The binder covered a mostly helical surface of an XRE family transcriptional regulator from Burkholderiales, where acidic side chains and accessible backbone groups lay beside a patch of phenylalanines. All structures here were computed, and whether a mutation helped, hurt or made no difference was likewise calculated rather than measured.

Target sequence: MREKRRATTLTRARAFGQRASDVRVDWFRLLDQLKDEGYSLYDVSFFTEIPKSTLIGYKNGSQPPYHQGLCLVQFWAEATGNGIADVPTVNQFSFMA

Starting binder, a nanobody (VHH): QVQLVESGGGLVQAGGSLRLSCTASGRTSGINSMAWFRQAPGKEREFLATVFWRSGRTYYMDSVKGRFTISRDKGKNTVYLQMDSLKPEDTAVYYCTAHVPRSRERDYWGQGTQVTVSS

Predicted starting complex, target first:
């Protein structure tokens, strides 16, 4: 009974809170996963054509513009062997649940 | 766990062409990208080009862009480097590499193949 109730609650919270605007890329984790695969920020700069100083800013909480964000996600997926859907995210409603 | 064997090196006159091949064997299902490096005598190893395995997307250093072409044949687990308009300064040992994400080594290297460009 408790598991049934919990599952229904999570399903409703997911449906209600999972708009595209509520889910953001976790740029720190994305860049950290690239580092774990052996890509320094210098290497990421080479592959994405984003200056290293700018990438440091994204690691520290700055938000990339649309084109650079897409480029980073595409490179991350290629370099780590993940699908784009597996990109690290920050989900605001999981924080509120 | 991945073995790489380069071939196709040799002696060629300036202005000529060579095609290098590198075949991967062993546990190749995890290969994410392959790349070419070279090392001339007395110089540090130099990255040249990479190809990502699933997409076929390629990246080149400016020093070889327009003269060298990297390509892959997934069915043969083989990467190629087509080298055109060769110059004496392209003389080096050419190395193939493979990147396997989340493996202990991450990168595997071949033994290299000699390319010599005479003037």
């Amino acid at each position: 009974m408790r598991e049934k109730r919990r599952a229904t609650t999570l399903t409703r919270a997911r449906a209600f809170g999972q708009r595209a605007s509520d889910v953001r890329v976790d740029w720190f984790r994305l860049l950290d996963q690239l580092k774990d695969e052996g890509y320094s920020l210098y290497d990421v700069s080479f592959f994405t054509e984003i200056p290293k100083s700018t990438l440091i800013g994204y690691k520290n909480g700055s938000q990339p513009p649309y084109h650079q964000g897409l480029c980073l996600v595409q490179f991350w997926a290629e370099a780590t062997g993940n699908g784009i859907a597996d990109v690290p995210t920050v989900n605001q409603f999981s924080f509120m649940a | 766990q991945v073995q790489l064997v380069e071939s196709g090196g040799g002696l060629v006159q300036a202005g000529g062409s060579l095609r290098l091949s590198c075949t991967a064997s062993g546990r190749t299902s995890g290969i994410n990208s392959m790349a070419w490096f070279r090392q001339a005598p007395g110089k540090e190893r130099e990255f040249l080009a990479t190809v990502f395995w699933r997409s076929g997307r390629t990246y080149y250093m400016d020093s070889v862009k327009g003269r060298f072409t990297i390509s892959r044949d997934k069915g043969k687990n083989t990467v190629y480097l087509q080298m055109d308009s060769l110059k004496p300064e392209d003389t080096a040992v050419y190395y193939c590499t493979a990147h396997v994400p989340r493996s202990r080594e991450r990168d595997y290297w071949g033994q290299g193949t000699q390319v010599t460009v005479s003037s």

Residues were numbered sequentially along each chain, not by an antibody scheme. At the start, the binder's CDR1 and CDR2 met the target around E78 and A79, CDR2 and the framework covered target F46, F47 and F75, and CDR3 reached target D36, E37 and T80. Each mutant was made from the running best, and every mutation was in the binder.

W53L changed a CDR2 tryptophan that had no steady contact with the target. With leucine in place, the binder was predicted to bind better, and the mutant became the running best. L53 made no steady contact either, so the contacts did not explain the gain.

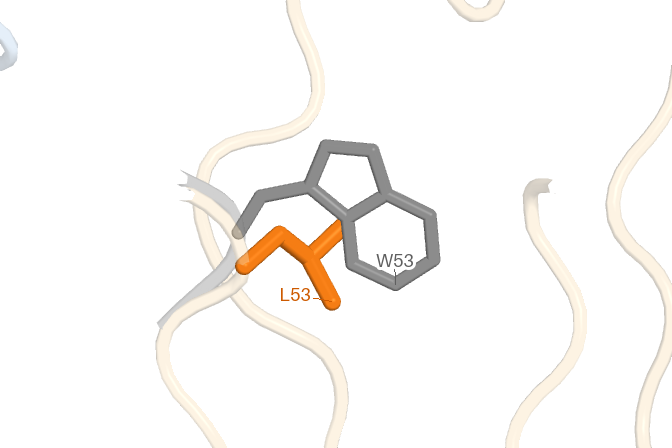
W53L, with the old side chain gray and the new one orange; target residues, blue in the close-ups, were here too distant to draw. Throughout, dashed lines are the polar contacts of just the one model drawn; the discussion ignores those that don't recur across predictions.

R102D/R106K altered two CDR3 arginines. R102 had hydrogen-bonded to the backbone of target T80 and, through its own backbone, to target E37, while R106 had bonded to the backbone of target D36 and rested against E37. The pair underperformed the running best in the prediction and was dropped. K106 kept the arginine's contacts, whereas D102 lost the T80 bond and brought a negative charge close to target E37. That loss and the repulsion were the likely causes, although D102 was not tested alone.

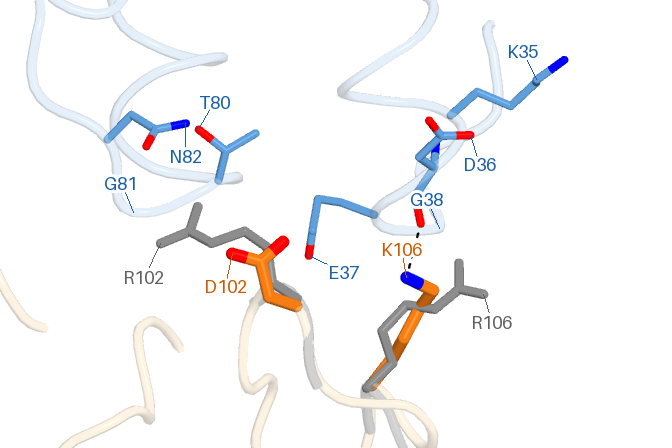
R102D/R106K beside target D36, E37 and T80.

R54W replaced a CDR2 arginine that, in the running best, only grazed target E78, G81 and N82. The variant was expected to bind less strongly and was set aside. W54 found no lasting contact. A flexible, positive side chain may have suited this polar edge near a glutamate better than a bulky ring did.

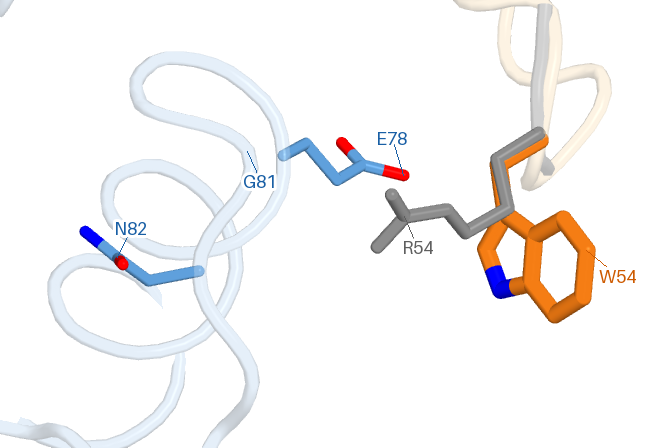
R54W near target E78, G81 and N82.

N32H changed the CDR1 asparagine that hydrogen-bonded to the backbone of target E78 and A79. The binder's modelled hold on the target was far weaker, and N32 was kept. H32 lay against target G81 without those bonds. Binder R102 gained a bond to target N82, while binder Y59 came away from target F46. The small amide probably fitted the backbone at this helix end in a way the ring could not.

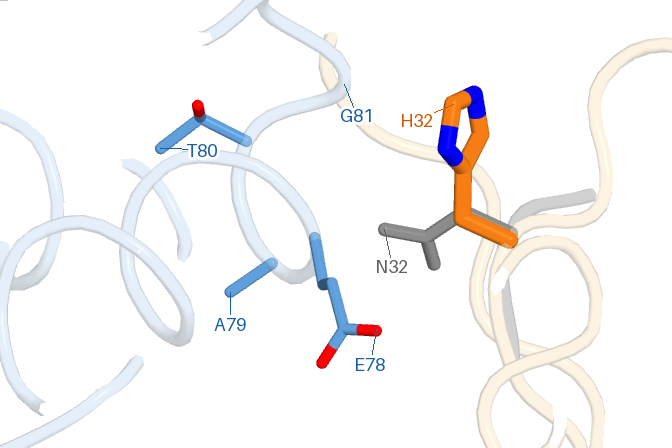
N32H beside target E78, A79, T80 and G81.

V100H replaced a CDR3 valine with no consistent target contact. On this prediction, it would make binding weaker, so it was not kept. H100 also stayed clear of the target, but binder R106 lost its contacts with target D36 and E37, which suggested an indirect effect on the shape of the loop.

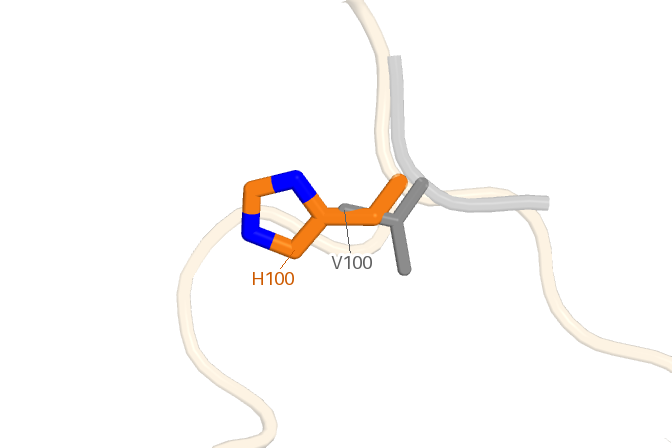
V100H, with no target residue near enough to draw.

F52Q/S55K changed two CDR2 residues: F52 had packed against target F47, F75 and E78, and S55 had hydrogen-bonded to E78. Predicted affinity fell sharply, and the running best stood. The mutant could not be placed on the target with confidence, so no new contacts could be read. Removing an aromatic ring from the phenylalanine patch was a plausible cause, but its effect could not be separated from that of the longer side chain at 55.

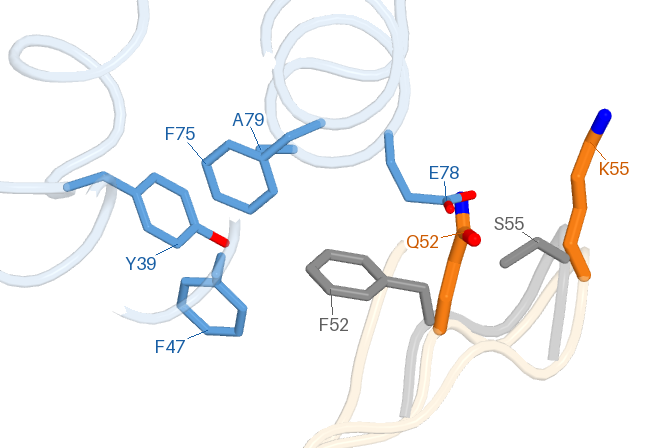
F52Q/S55K laid onto the earlier design's pose, with target F47, F75 and E78.

S33I enlarged a CDR1 serine that lightly brushed target Y39. With isoleucine there, the binder was predicted to bind much worse, and the serine stayed. I33 still only brushed Y39, and binder R57 gained a hydrogen bond to target Q74. Neither observation accounted for so large a loss.

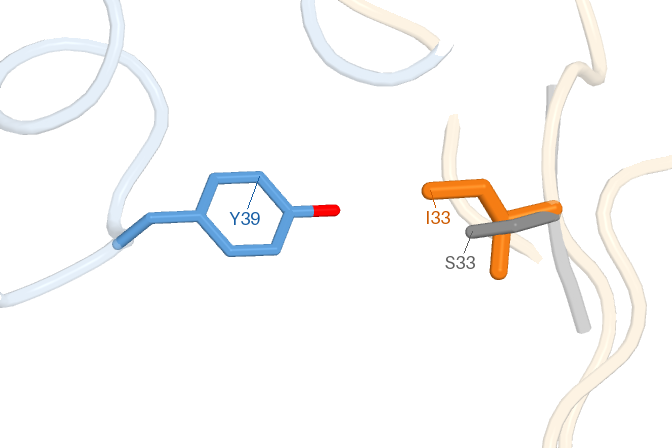
S33I next to target Y39.

T58E/Y59Q altered neighbours in CDR2, where T58 had no regular target contact and Y59 lay against target F46 and F47. The pair outperformed the running best in the calculation and was carried forward with W53L. E58 remained out of contact, and Q59 still covered both phenylalanines. Nearby, binder R54 and R57 gained hydrogen bonds to the backbone of target G81 and F47, respectively, and binder S55 settled against target E78. CDR2 may have seated more closely, though neither mutation could be credited alone.

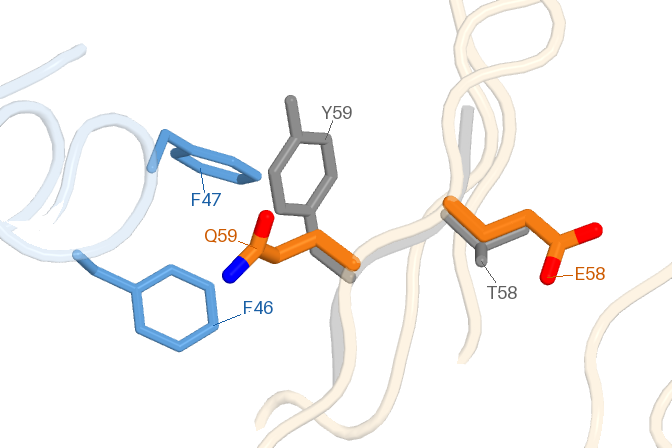
T58E/Y59Q with target F46 and F47.

S55N/R102L changed the CDR2 serine that bonded to and leaned on target E78, together with the CDR3 arginine that bonded to target E37 and T80. The variant was computed to bind less strongly and was discarded. It adopted a different pose, with N55 hydrogen-bonding to target D36 and E37, and L102 lying against target T48, Q74 and F75 while its backbone bonded to E78. The two positions had roughly traded sides of the site, suggesting that the original residues helped set the orientation.

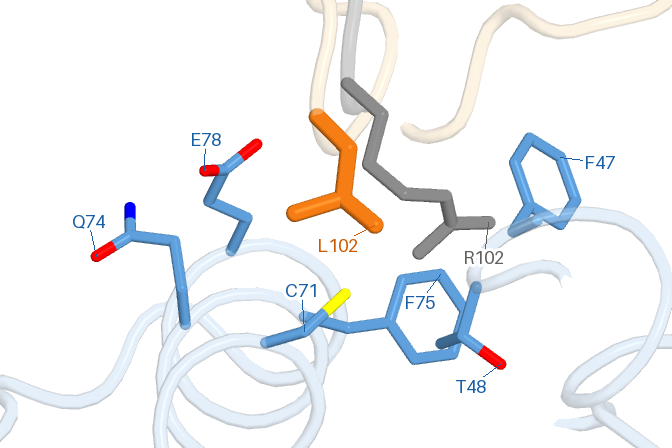
R102L, with the old binder laid onto the new pose, near target T48, Q74, F75 and E78.

R106K, now alone, replaced the CDR3 arginine that bonded to the backbone of target D36 and rested on E37. The predicted hold on the target was about unchanged, and the running best kept its arginine. K106 still lay against E37 but lacked the D36 bond, which therefore seemed dispensable. This also pointed to R102D as the source of the earlier pair's loss.

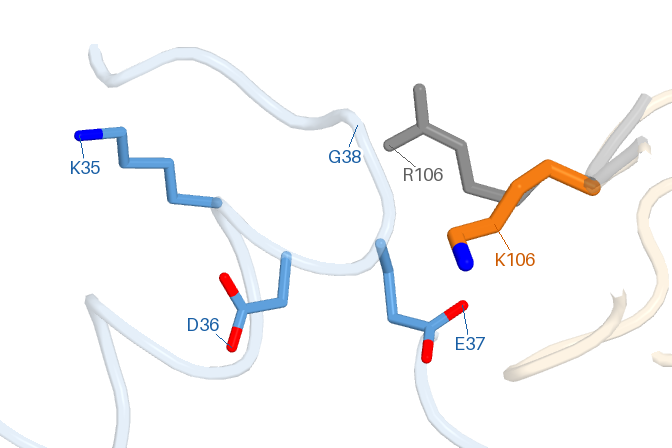
R106K beside target K35, D36, E37 and G38.

H99L changed a CDR3 histidine that both hydrogen-bonded to and packed against target E37. By the calculation, it would make binding far weaker, and it was rejected. L99 lost the E37 contacts and lay against target Y39 instead. Leucine offered a carboxylate no hydrogen-bond donor, and its new hydrophobic contact apparently could not compensate.

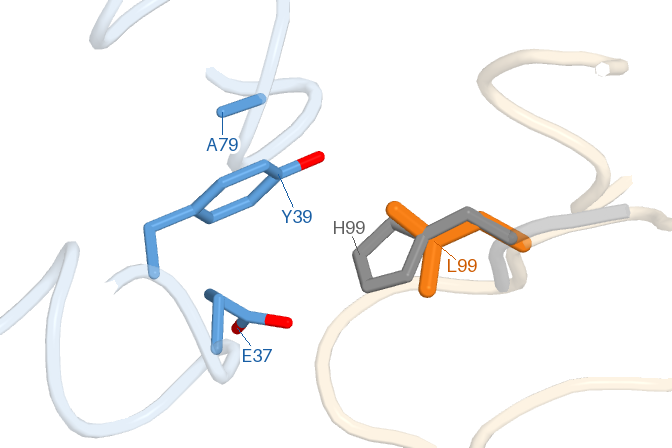
H99L among target E37, Y39 and A79.

R106H returned to the arginine that contacted target D36 and E37. With histidine introduced, computed affinity held roughly steady, and the running best was left as it was. H106 preserved both the backbone bond and the packing. The position seemed to accept several polar side chains, with no special need for arginine.

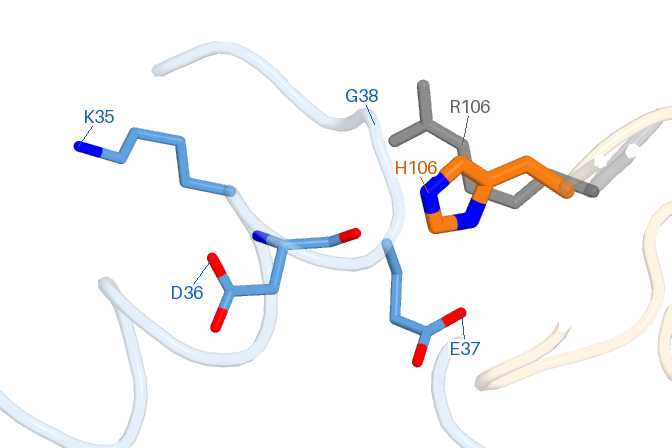
R106H beside target K35, D36, E37 and G38.

S33M put a long, flexible side chain in place of the CDR1 serine at the fringe of target Y39. The binder was predicted to bind far worse, and the mutant was dropped. M33 hardly reached Y39. Binder P101 gained contact with target G81, but binder R54 lost its bond to G81, and binder S55 and R57 no longer packed on target E78. Since isoleucine had also fared badly, position 33 probably had little room for a larger hydrophobic group.

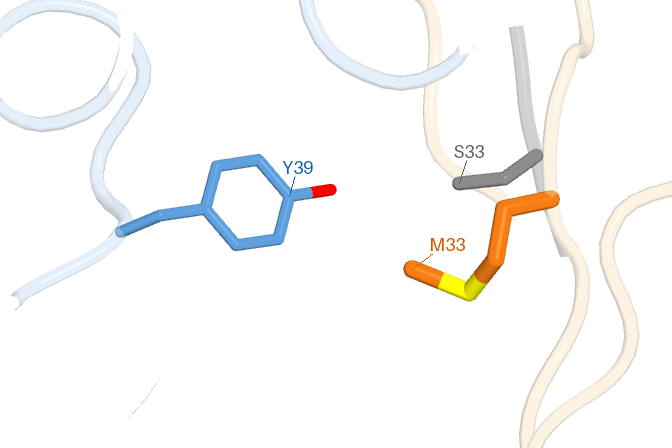
S33M next to target Y39.

S55M replaced the CDR2 serine that hydrogen-bonded to and sat against target E78. It fell far short of the running best in the prediction and was not kept. M55 touched E78 but could not bond to it. Binder F52 and R57 gained packing on target A79 and F75, respectively, while binder R54 lost its bond to target G81 and binder H99 its packing on target E37. A small hydroxyl likely suited the glutamate better than added nonpolar bulk.

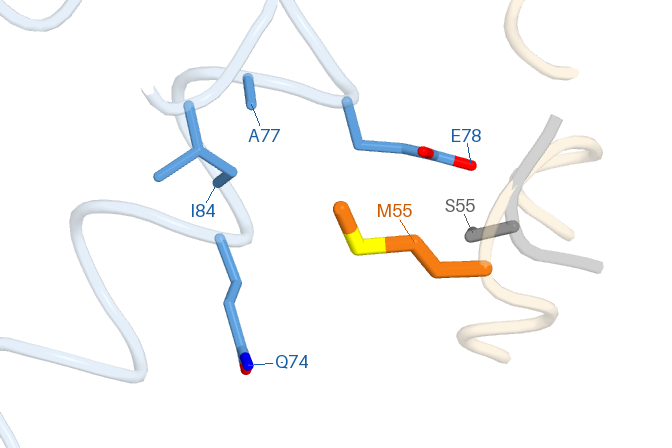
S55M near target Q74, A77, E78 and I84.

T50M/F52V changed two CDR2 residues that lay against target F47, with F52 also covering target F75 and E78. The variant was expected to bind much less strongly and was set aside. No reliable pose emerged. Both mutants that removed the ring at 52 had now ended this way, which suggested an anchoring role, although each carried a second mutation.

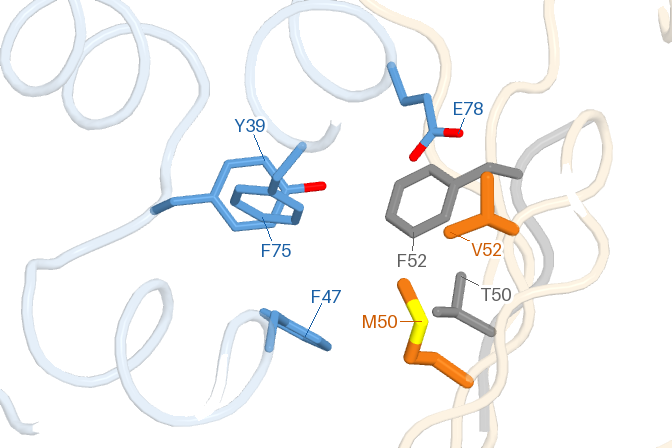
T50M/F52V with target Y39, F47, F75 and E78.

F52Y added only a hydroxyl to the ring that packed against target F47, F75 and E78. The modelled hold on the target was weaker, and phenylalanine was retained. The binder took a different pose, with Y52 against target T80 and G81. The original, largely nonpolar niche may have offered neither room nor a partner for the hydroxyl.

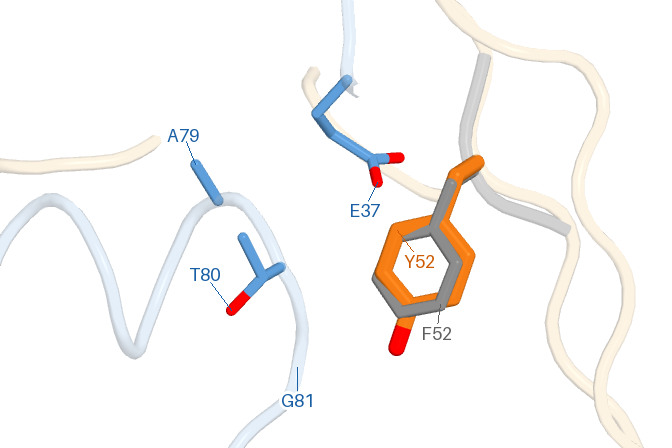
F52Y, with the old binder laid onto the new pose, near target E37, A79, T80 and G81.

N32H/R57K combined changes in CDR1 and CDR2. N32 had bonded to the backbone of target E78 and A79, while R57 had bonded to the backbone of target F47 and lain against E78 in a salt bridge. Predicted affinity dropped steeply, and neither mutation was kept. H32 bonded to the E78 backbone and touched target G81 but lost A79, and K57 kept only the F47 bond. Contacts around binder F47, R54 and S55 also rearranged. N32H alone had been very costly, so the cost of losing the salt bridge remained unclear.

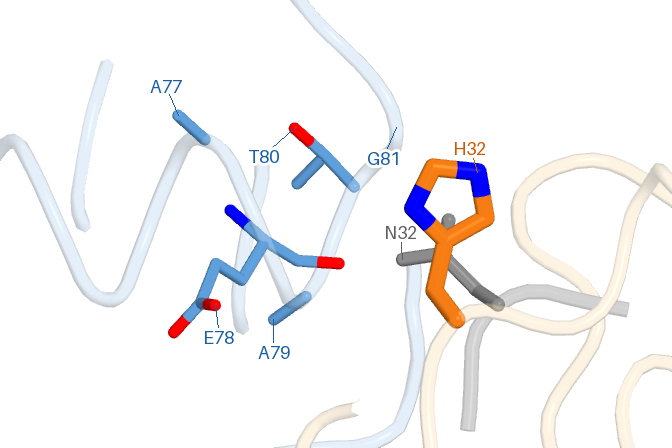
N32H beside target E78, A79 and G81.

D107Y replaced a CDR3 aspartate that made no steady contact with the target. With tyrosine in place, the binder was predicted to bind better, and this mutant became the running best. Y107 packed against target E37 and hydrogen-bonded to its backbone, and binder R106 gained a salt bridge to the same glutamate. Binder F52 exchanged target F75 for A79, and binder S55 lost its packing on target E78 but kept its hydrogen bond. The gain probably came from the new contacts and from removing a negative charge near an acidic surface.

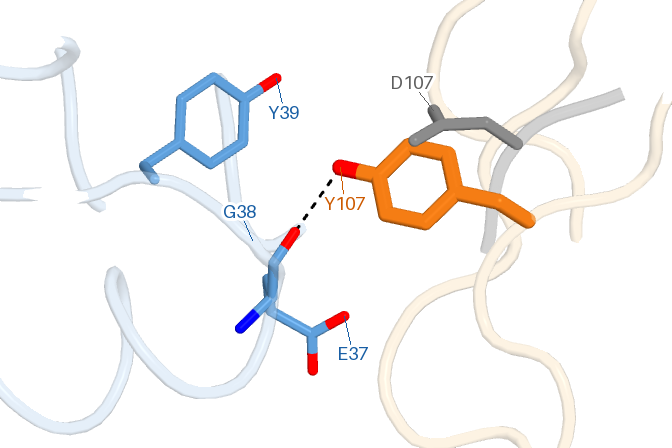
D107Y beside target E37, G38 and Y39.

T50Y/Y107F changed the CDR2 threonine that rested on target F47 and the CDR3 tyrosine that engaged target E37. On this prediction, the pair would make binding far weaker, and it was discarded. Y50 packed against target Y39 and F47 and hydrogen-bonded to Y39, F107 left E37 for Y39, and binder F52 regained target F75. Crowding at 50, loss of the hydroxyl at 107, or both could have outweighed the added contacts.

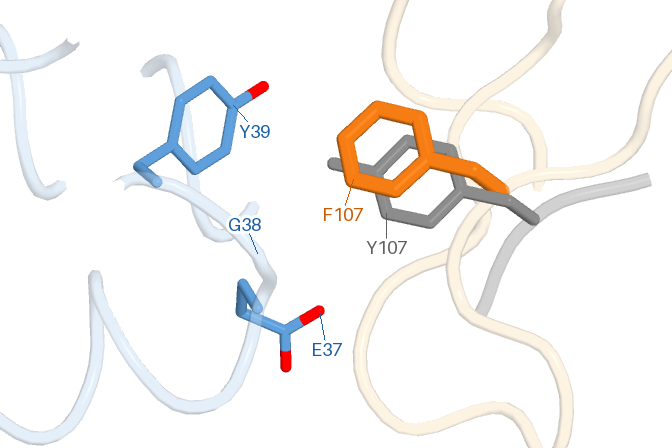
Y107F beside target E37, G38 and Y39.

The best design overall was W53L/T58E/Y59Q/D107Y. It was predicted to bind far better than the starting nanobody, and its interface was modelled with confidence.

Final sequence: QVQLVESGGGLVQAGGSLRLSCTASGRTSGINSMAWFRQAPGKEREFLATVFLRSGREQYMDSVKGRFTISRDKGKNTVYLQMDSLKPEDTAVYYCTAHVPRSRERYYWGQGTQVTVSS

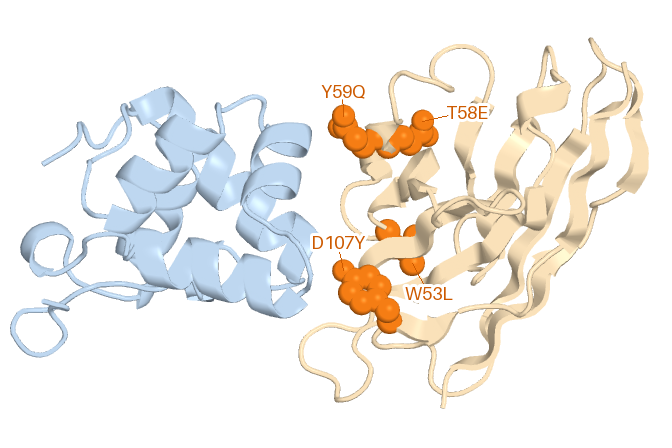
The final complex, with the target pale blue, the binder pale orange and the side chains of W53L/T58E/Y59Q/D107Y as orange spheres.

Taken together, the predictions favored a binder that covered the target's phenylalanine patch and supplied hydrogen bonds around target E37 and E78. Over the patch they favored phenylalanine at binder position 52, accompanied by T50, Q59 and the framework residues F47 and M61. Around target E78 they favored an asparagine at 32 for the backbone and a small hydroxyl at 55 for the carboxylate, with arginines retained at 54 and 57. Around target E37 they favored a hydrogen-bonding histidine at 99, arginine at 102 and tyrosine at 107, while 106 accepted arginine, lysine or histidine.

The predictions disfavored acidic side chains near target E37, nonpolar replacements for the donors at binder positions 55 and 99, histidine at 32, tryptophan at 54, and even an added hydroxyl at 52. Binder positions with little or no target contact mattered too: the better-ranked designs kept the small serine at 33 and valine at 100, and carried leucine at 53, along with glutamate at 58 as part of its pair with Q59.